Q: The target is an ABM domain-containing protein from leotiomyceta.

Target sequence: MSLPIVYPAVRGPGRLLEICSFRKSEIPESKFQEIFRGLMQKISTFDVARQNSYGTKEEDKRQAVLVADWTSAEDKDVFAATEQFESVKPIFGQIINTKDANWAWYDHLCHHLILPGAVAKTGQSTLYSVSQLIVPVAAQTEFAKALDIFIQTVDKGSYDFIVAGASREDDEVIVVLMGFPSAGVAEKTGSQLSEATKAFVKSATTYDVKLEKQY

Starting minibinder: MTAEEKLEGQKEMHKMQREPNFDKTVDKLFNKGTEEERKAFFKKKRKKYPAFFAYYEDQTGIKVPE

Structure prediction before any mutation:
């Protein structure tokens, strides 16, 4: 009954889930997609990079979202020190906001969650939500209990999966990723989750995204 | 750049983004600021958050003006 939570549980070793958002470069969309496709093809050859899903925020299509599933934090850290990883940096640099919009470089935001297992159905739900919740560390145990009660009591079919964990980058941020079978279900379920946990949450930002599996 | 250095840069990025009025200040500088005002802001933030700027420049190849 503590963070991190992965529901439903999937057999296998723990994983590192990376949830990144960034403002897209102002190049033509067709060129963005060409570069992005090449980047995903290149990353897909790395054994430690198990899956990547992509979409844009429903609230702002200029902001891209990547949800990546790595074999472990250690494996990613080792890989990130390789020449193979150095080869992707310039490519990624072409699709993040340009020098003319340098101020948007602060919009590149990554959260890494160390999870006890893989996330079921990433890339298979109709809609996803990502919530970034400010929960003081002292309140996180009670937050996790409230979330577990929500998971146990909400109607079947209200969501496909839920993941919640403290960010490696900011231990007062709990990131919640949910997959939903439909947009209509997402609104109701999101309201129920918010009601169940709001006593412990100082502030929240949430966005919706339609993620597509890239590999 | 080591994995630990990257994480420290990301932690500083999150600290900077949580500063009071950060989003409002950056939005104003982006929309109404002069190049000199932007450079002064970057210089001040680079002094306070050096790990973030090292991380950003390493990851993007973009040199942030001093």
């Amino acid at each position: 009954m503590s963070l991190p939570i992965v529901y439903p549980a999937v057999r296998g070793p723990g994983r590192l889930l990376e949830i990144c958002s960034f403002r897209k470069s102002e190049i033509p969309e067709s060129k963005f997609q060409e570069i992005f496709r090449g980047l995903m093809q290149k990353i897909s050859t790395f054994d430690v990079a198990r899956q990547n899903s992509y979409g844009t925020k429903e609230e702002d299509k200029r902001q891209a979202v990547l949800v990546a599933d790595w074999t472990s934090a250690e494996d990613k850290d080792v890989f990130a020190a390789t020449e193979q990883f150095e080869s992707v940096k310039p490519i990624f640099g072409q699709i993040i906001n340009t020098k003319d919009a340098n101020w948007a470089w602060y919009d590149h935001l990554c959260h890494h969650l160390i999870l006890p297992g893989a996330v079921a159905k990433t890339g298979q739900s109709t809609l996803y939500s990502v919530s970034q919740l400010i929960v003081p560390v002292a309140a996180q145990t009670e937050f996790a209990k409230a979330l577990d009660i929500f998971i146990q009591t909400v109607d079947k079919g209200s969501y496909d999966f839920i993941v919640a964990g403290a960010s490696r980058e900011d231990d007062e941020v709990i990131v919640v990723l949910m997959g939903f079978p439909s947009a209509g279900v997402a609104e109701k379920t999101g309201s129920q989750l918010s009601e169940a946990t709001k006593a412990f949450v100082k502030s929240a930002t949430t966005y919706d995204v339609k993620l597509e599996k890239q590999y | 750049m080591t994995a630990e250095e990257k994480l420290e840069g990301q932690k500083e990025m999150h600290k900077m983004q949580r500063e009071p009025n950060f989003d409002k200040t950056v939005d104003k500088l982006f929309n109404k600021g002069t190049e000199e005002e932007r450079k002064a802001f970057f210089k001040k933030k680079r002094k306070k958050y050096p790990a973030f700027f090292a991380y950003y420049e390493d990851q993007t190849g973009i040199k942030v003006p001093e």

A: All structures and outcomes here are computed, not measured, with each effect judged by comparing predicted interfaces.

Q: What do the binder replacements A3L, F53H and Q59N do?

A: Ala3 rests on target Asp77 and Phe53 on Trp105, while Gln59 grazes Lys89. Predicted affinity is lower, so the starting design stays. The candidate cannot be placed reliably, leaving the cause unclear.

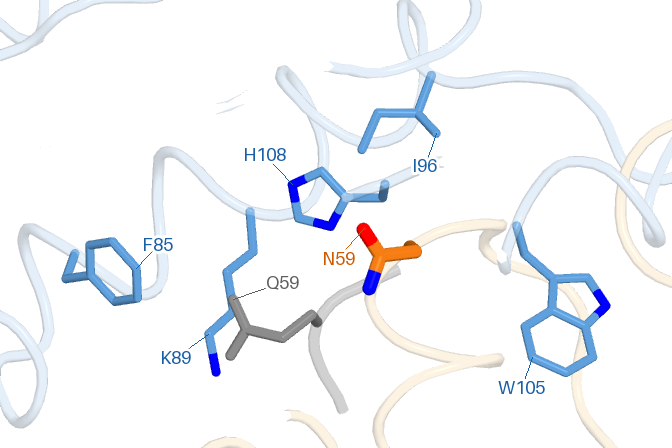
Q59N overlaid on the earlier pose near target Phe85 and Lys89, with the old side chain gray, the new orange and target residues blue. Throughout, dashed lines are the polar contacts of just the one model drawn; the text counts only contacts that most of the models share.

Q: What about Q10R, Y56F and Q59E?

A: Gln10 touches target Glu169, Tyr56 meets Trp105, and Gln59 grazes Lys89. This candidate scores far above the start and becomes the best design so far. Arg10 forms a salt bridge with target Glu169 and touches His112, despite the positive Arg168 nearby. Phe56 nestles among target Ile96, Ala104, Trp105 and His108, and Glu59 meets Phe85. Charge pairing and a less polar ring in a largely hydrophobic patch may both help, though their effects cannot be separated.

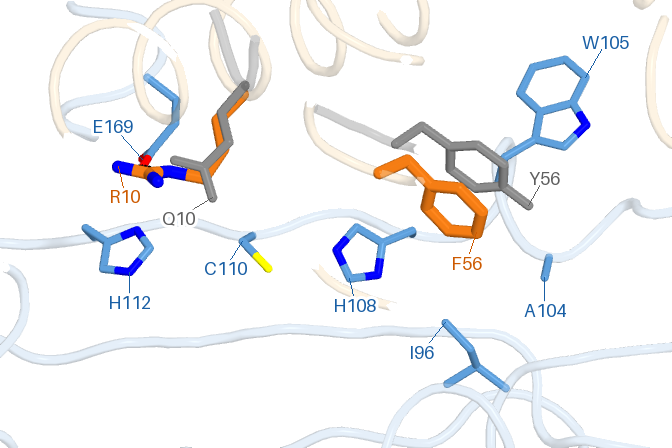
Q10R and Y56F with target Ile96, Trp105, His112 and Glu169.

Q: How does that design fare with K6V, K45L and Y55W?

A: Lys6 sits near the like charge of target Lys89, Lys45 lies against Trp105, and Tyr55 skims His108 and Cys110. The result is a poorer predicted binder and is dropped. Trp55 packs against both those target residues and Leu45 keeps Trp105, but Val6 makes no lasting contact. Losses elsewhere, including binder Phe53 against target Trp105, may outweigh the gains.

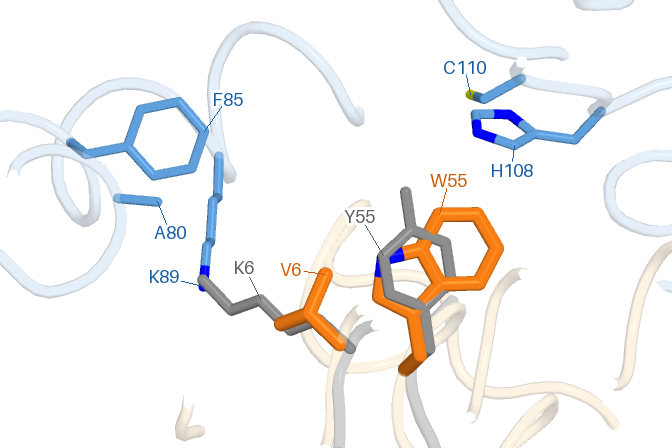
Y55W and K6V with target Lys89, His108 and Cys110.

Q: And F30A, A54V and T60S?

A: Phe30 contacts target Arg23 and Trp103, Thr60 contacts Phe92 and Ile96, and Ala54 has no stable partner. Predicted binding is weaker, so none is kept. The binder shifts, and no new side chain holds a contact. Shortening positions 30 and 60 probably removes useful packing.

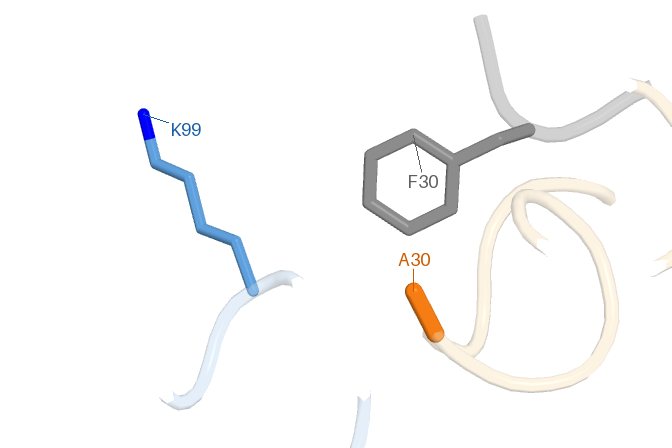
F30A near target Lys99, with the old binder overlaid on the new pose.

Q: What happens with F22Y and F30I?

A: Phe22 only brushes target Tyr106, while Phe30 lies against Arg23 and Trp103. Predicted affinity is higher, and both replacements carry forward. Tyr22 packs against target Tyr106 and hydrogen-bonds to its backbone, while Ile30 touches Trp103 and Tyr106. The added hydroxyl plausibly anchors the second helix as isoleucine preserves hydrophobic contact, but neither is tested alone.

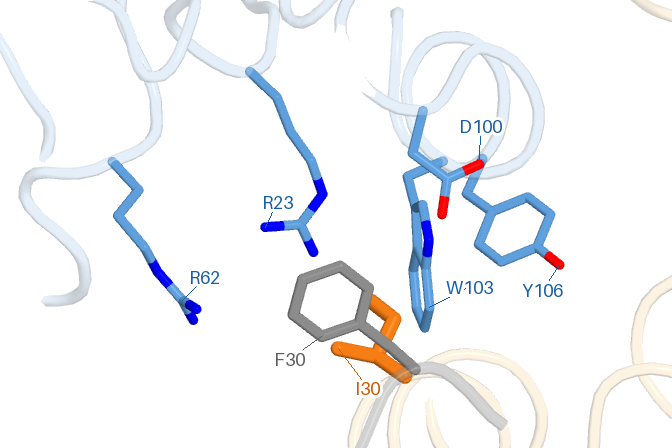
F30I with target Arg23, Trp103 and Tyr106.

Q: What about L7R and R10Y?

A: Leu7 leans on target Arg168, and Arg10 pairs with Glu169 and hydrogen-bonds to His112. The candidate scores far below the best design so far and is discarded. No dependable pose emerges, but removing a salt bridge and putting a positive charge beside target Arg168 could both hurt.

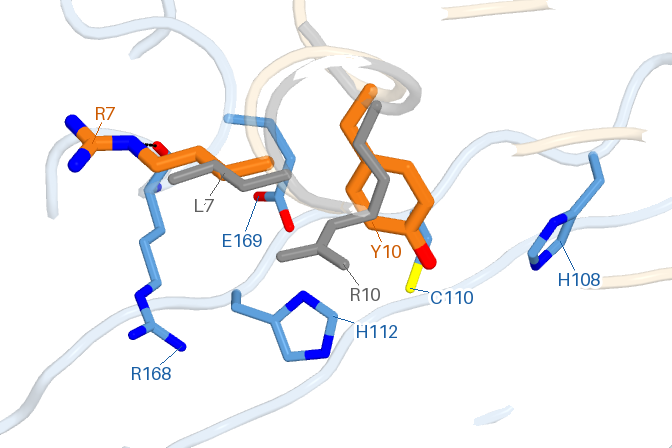
R10Y and L7R with target His112, Arg168 and Glu169.

Q: And R10V with F56Y?

A: Arg10 engages target Glu169 and His112, and Phe56 contacts Ala104, Trp105 and His108. Predicted binding is much weaker, so neither stays. In a shifted pose, Val10 touches target Glu169 without pairing charges, and Tyr56 moves to Trp103. The missing charge and extra hydroxyl may together unseat the binder.

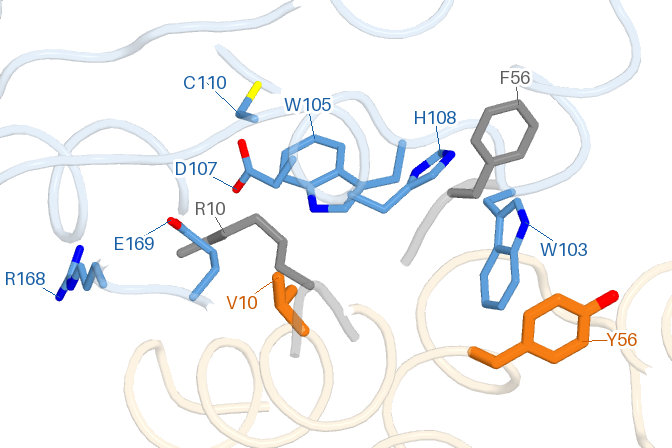
R10V and F56Y with target Trp103, Trp105 and Glu169.

Q: How do R10Y, L29F and E59R compare?

A: Arg10 has its salt bridge to target Glu169, Leu29 grazes Trp103 and Tyr106, and Glu59 skims Phe85, Lys89 and Phe92. The calculation strongly disfavors this candidate, which is set aside. Its placement is uncertain, though tyrosine cannot supply that salt bridge and binder Arg59 might repel target Lys89.

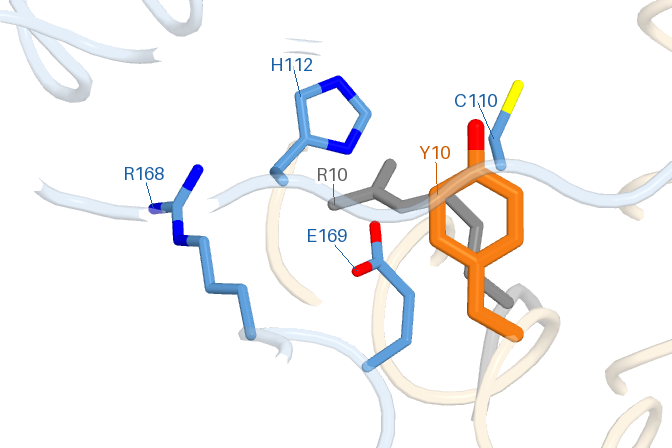
R10Y with target His112, Arg168 and Glu169.

Q: What do A3L and R18P do?

A: Ala3 touches target Asp77, while Arg18 meets Ile134 and forms salt bridges with Asp170 and Glu172. Predicted affinity is far lower, and both are dropped. There is no trustworthy pose to inspect, but proline removes the charge and probably disrupts the first helix.

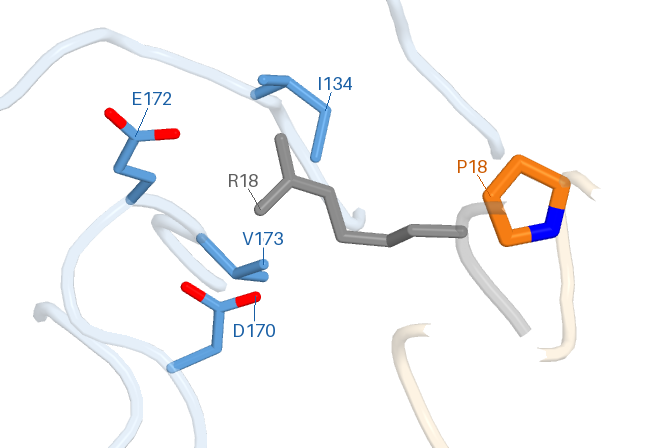
R18P with target Ile134, Asp170 and Glu172.

Q: What about Q17S, R18Q and V64P?

A: Gln17 touches target Asp107 and Leu109 and hydrogen-bonds to the His108 backbone. Arg18 pairs with target Asp170 and Glu172, and Val64, in a loop, touches Trp105. This is a poorer predicted binder and is not kept. All the new residues make only glancing contact. Serine is probably too short for the backbone bond, and glutamine lacks the charge that suits the acidic loop.

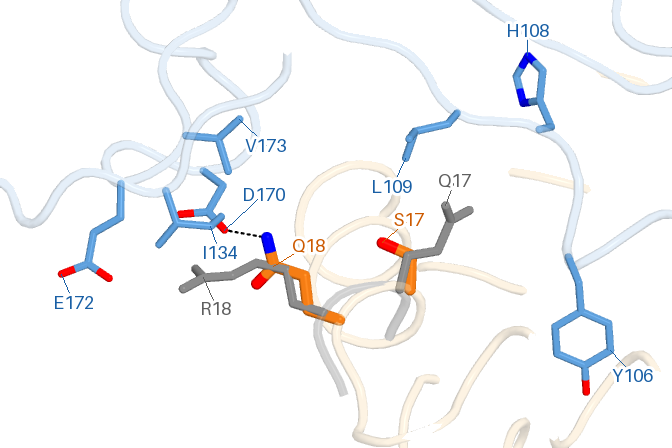
R18Q and Q17S with target His108, Leu109, Asp170 and Glu172.

Q: And F52T, F56W and K63M?

A: Phe52 and Phe56 both press on target Trp105, the latter also on Ala104 and His108, while Lys63 grazes Ala101. The candidate scores far below the best design so far, which stands. Trp56 retains its partners and adds target Ile96, but Thr52 hardly reaches Trp105 and Met63 has no lasting contact. Binder Phe41 also leaves Trp105, so poorer coverage of that target ring is a plausible cause.

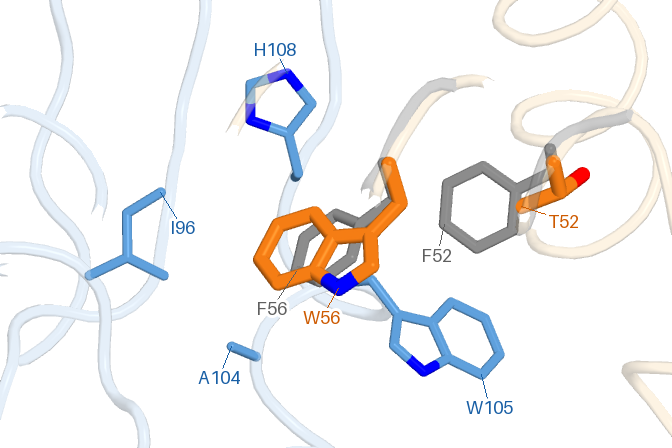
F56W and F52T with target Ile96, Ala104, Trp105 and His108.

Q: How about M13Q and F56Y?

A: Met13 lies along target His108, Leu109 and Cys110, and Phe56 against Ala104, Trp105 and His108. Predicted binding is weaker, so the pair is dropped. Gln13 gains hydrogen bonds to target His108 but loses Cys110, and Tyr56 loses Ala104. The new polar groups may not repay the cost of shedding water.

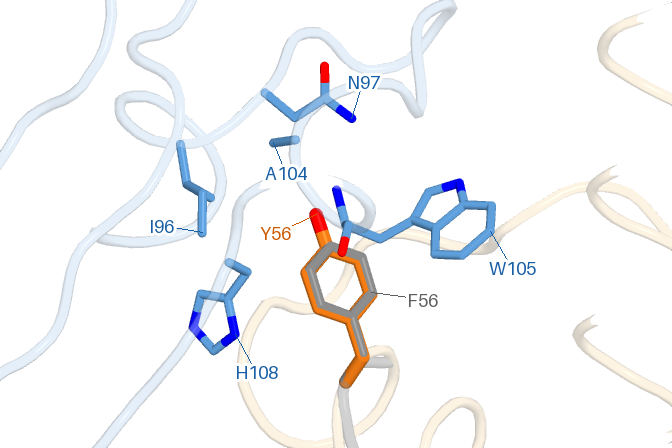
F56Y with target Ala104, Trp105 and His108.

Q: What happens with Y22F, I30A and V64I?

A: Tyr22 bonds to the backbone of target Tyr106, Ile30 touches Trp103 and Tyr106, and Val64 meets Trp105. The calculation disfavors this set, and it is not adopted. Phe22 touches target Trp105 and Tyr106 without the hydrogen bond, Ala30 keeps only Trp103, and Ile64 stays on Trp105. The lost bond and reduced packing are likely reasons.

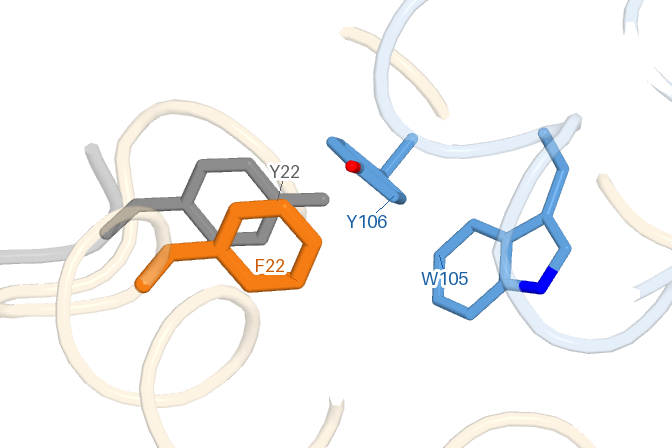
Y22F with target Trp105 and Tyr106.

Q: And F41V with K45W?

A: From the third helix, Phe41 covers target Trp105 and Tyr106, and Lys45 lies against Trp105. Predicted affinity is much lower, so neither is retained. Neither new residue holds a target contact. Valine may be too short to reach, and tryptophan too bulky to fit.

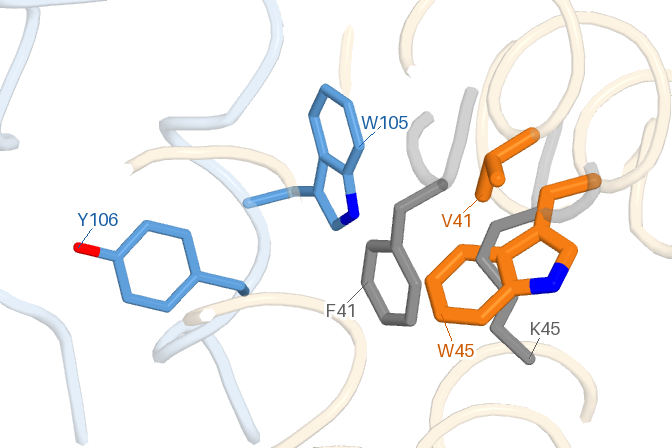
F41V and K45W with target Trp105 and Tyr106.

Q: What about F42R and V64I?

A: Phe42 and Val64 both touch target Trp105. This candidate is a better predicted binder and becomes the best design so far. Arg42 and Ile64 touch the same residue, so the contacts do not explain the gain. Arginine can interact favorably with an aromatic ring and isoleucine adds bulk, but either role is conjecture.

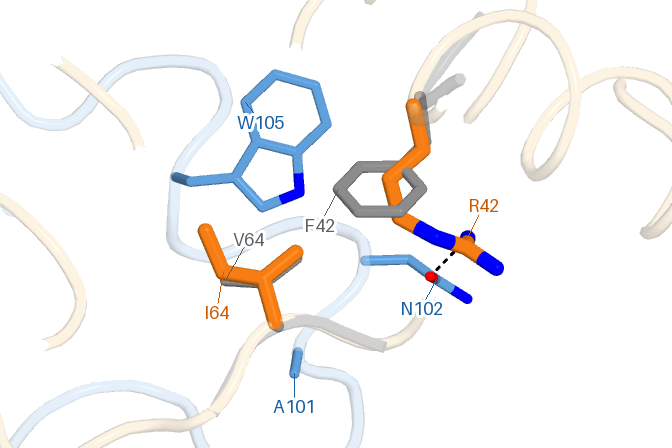
F42R and V64I with target Ala101, Asn102 and Trp105.

Q: Which design is best overall?

A: The one carrying Q10R, F22Y, F30I, F42R, Y56F, Q59E and V64I. It scores far above the start, with a confidently predicted interface.

Final sequence: MTAEEKLEGRKEMHKMQREPNYDKTVDKLINKGTEEERKAFRKKKRKKYPAFFAYFEDETGIKIPE

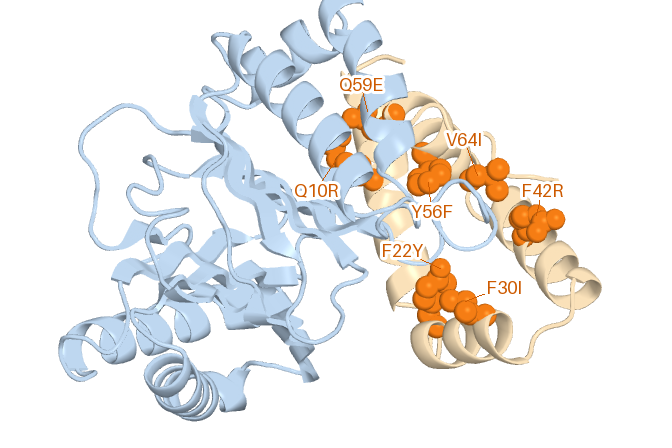
The final complex, with the target pale blue, the binder pale orange and side chains that differ from the start as orange spheres.

Q: What does this target want from a binder?

A: The predictions favor arginines at binder positions 10 and 18, facing the target's acidic Glu169, Asp170 and Glu172. Between them, binder Met13 supplies packing, while His14 and Gln17 hydrogen-bond to the target backbone.

They also favor surrounding target Trp105 with binder Phe41, Phe52, Phe53 and Phe56, supported by Arg42, Lys45 and Ile64. Nearby, binder Tyr22 offers a hydrogen bond to target Tyr106, and Ile30 gives hydrophobic cover to Trp103 and Tyr106.

Candidates that remove the arginine at 10 or 18, put small residues at 30, 41 or 52, or swap Phe56 for tyrosine or tryptophan are disfavored. Because the replacements come in groups, each single-position preference remains an inference.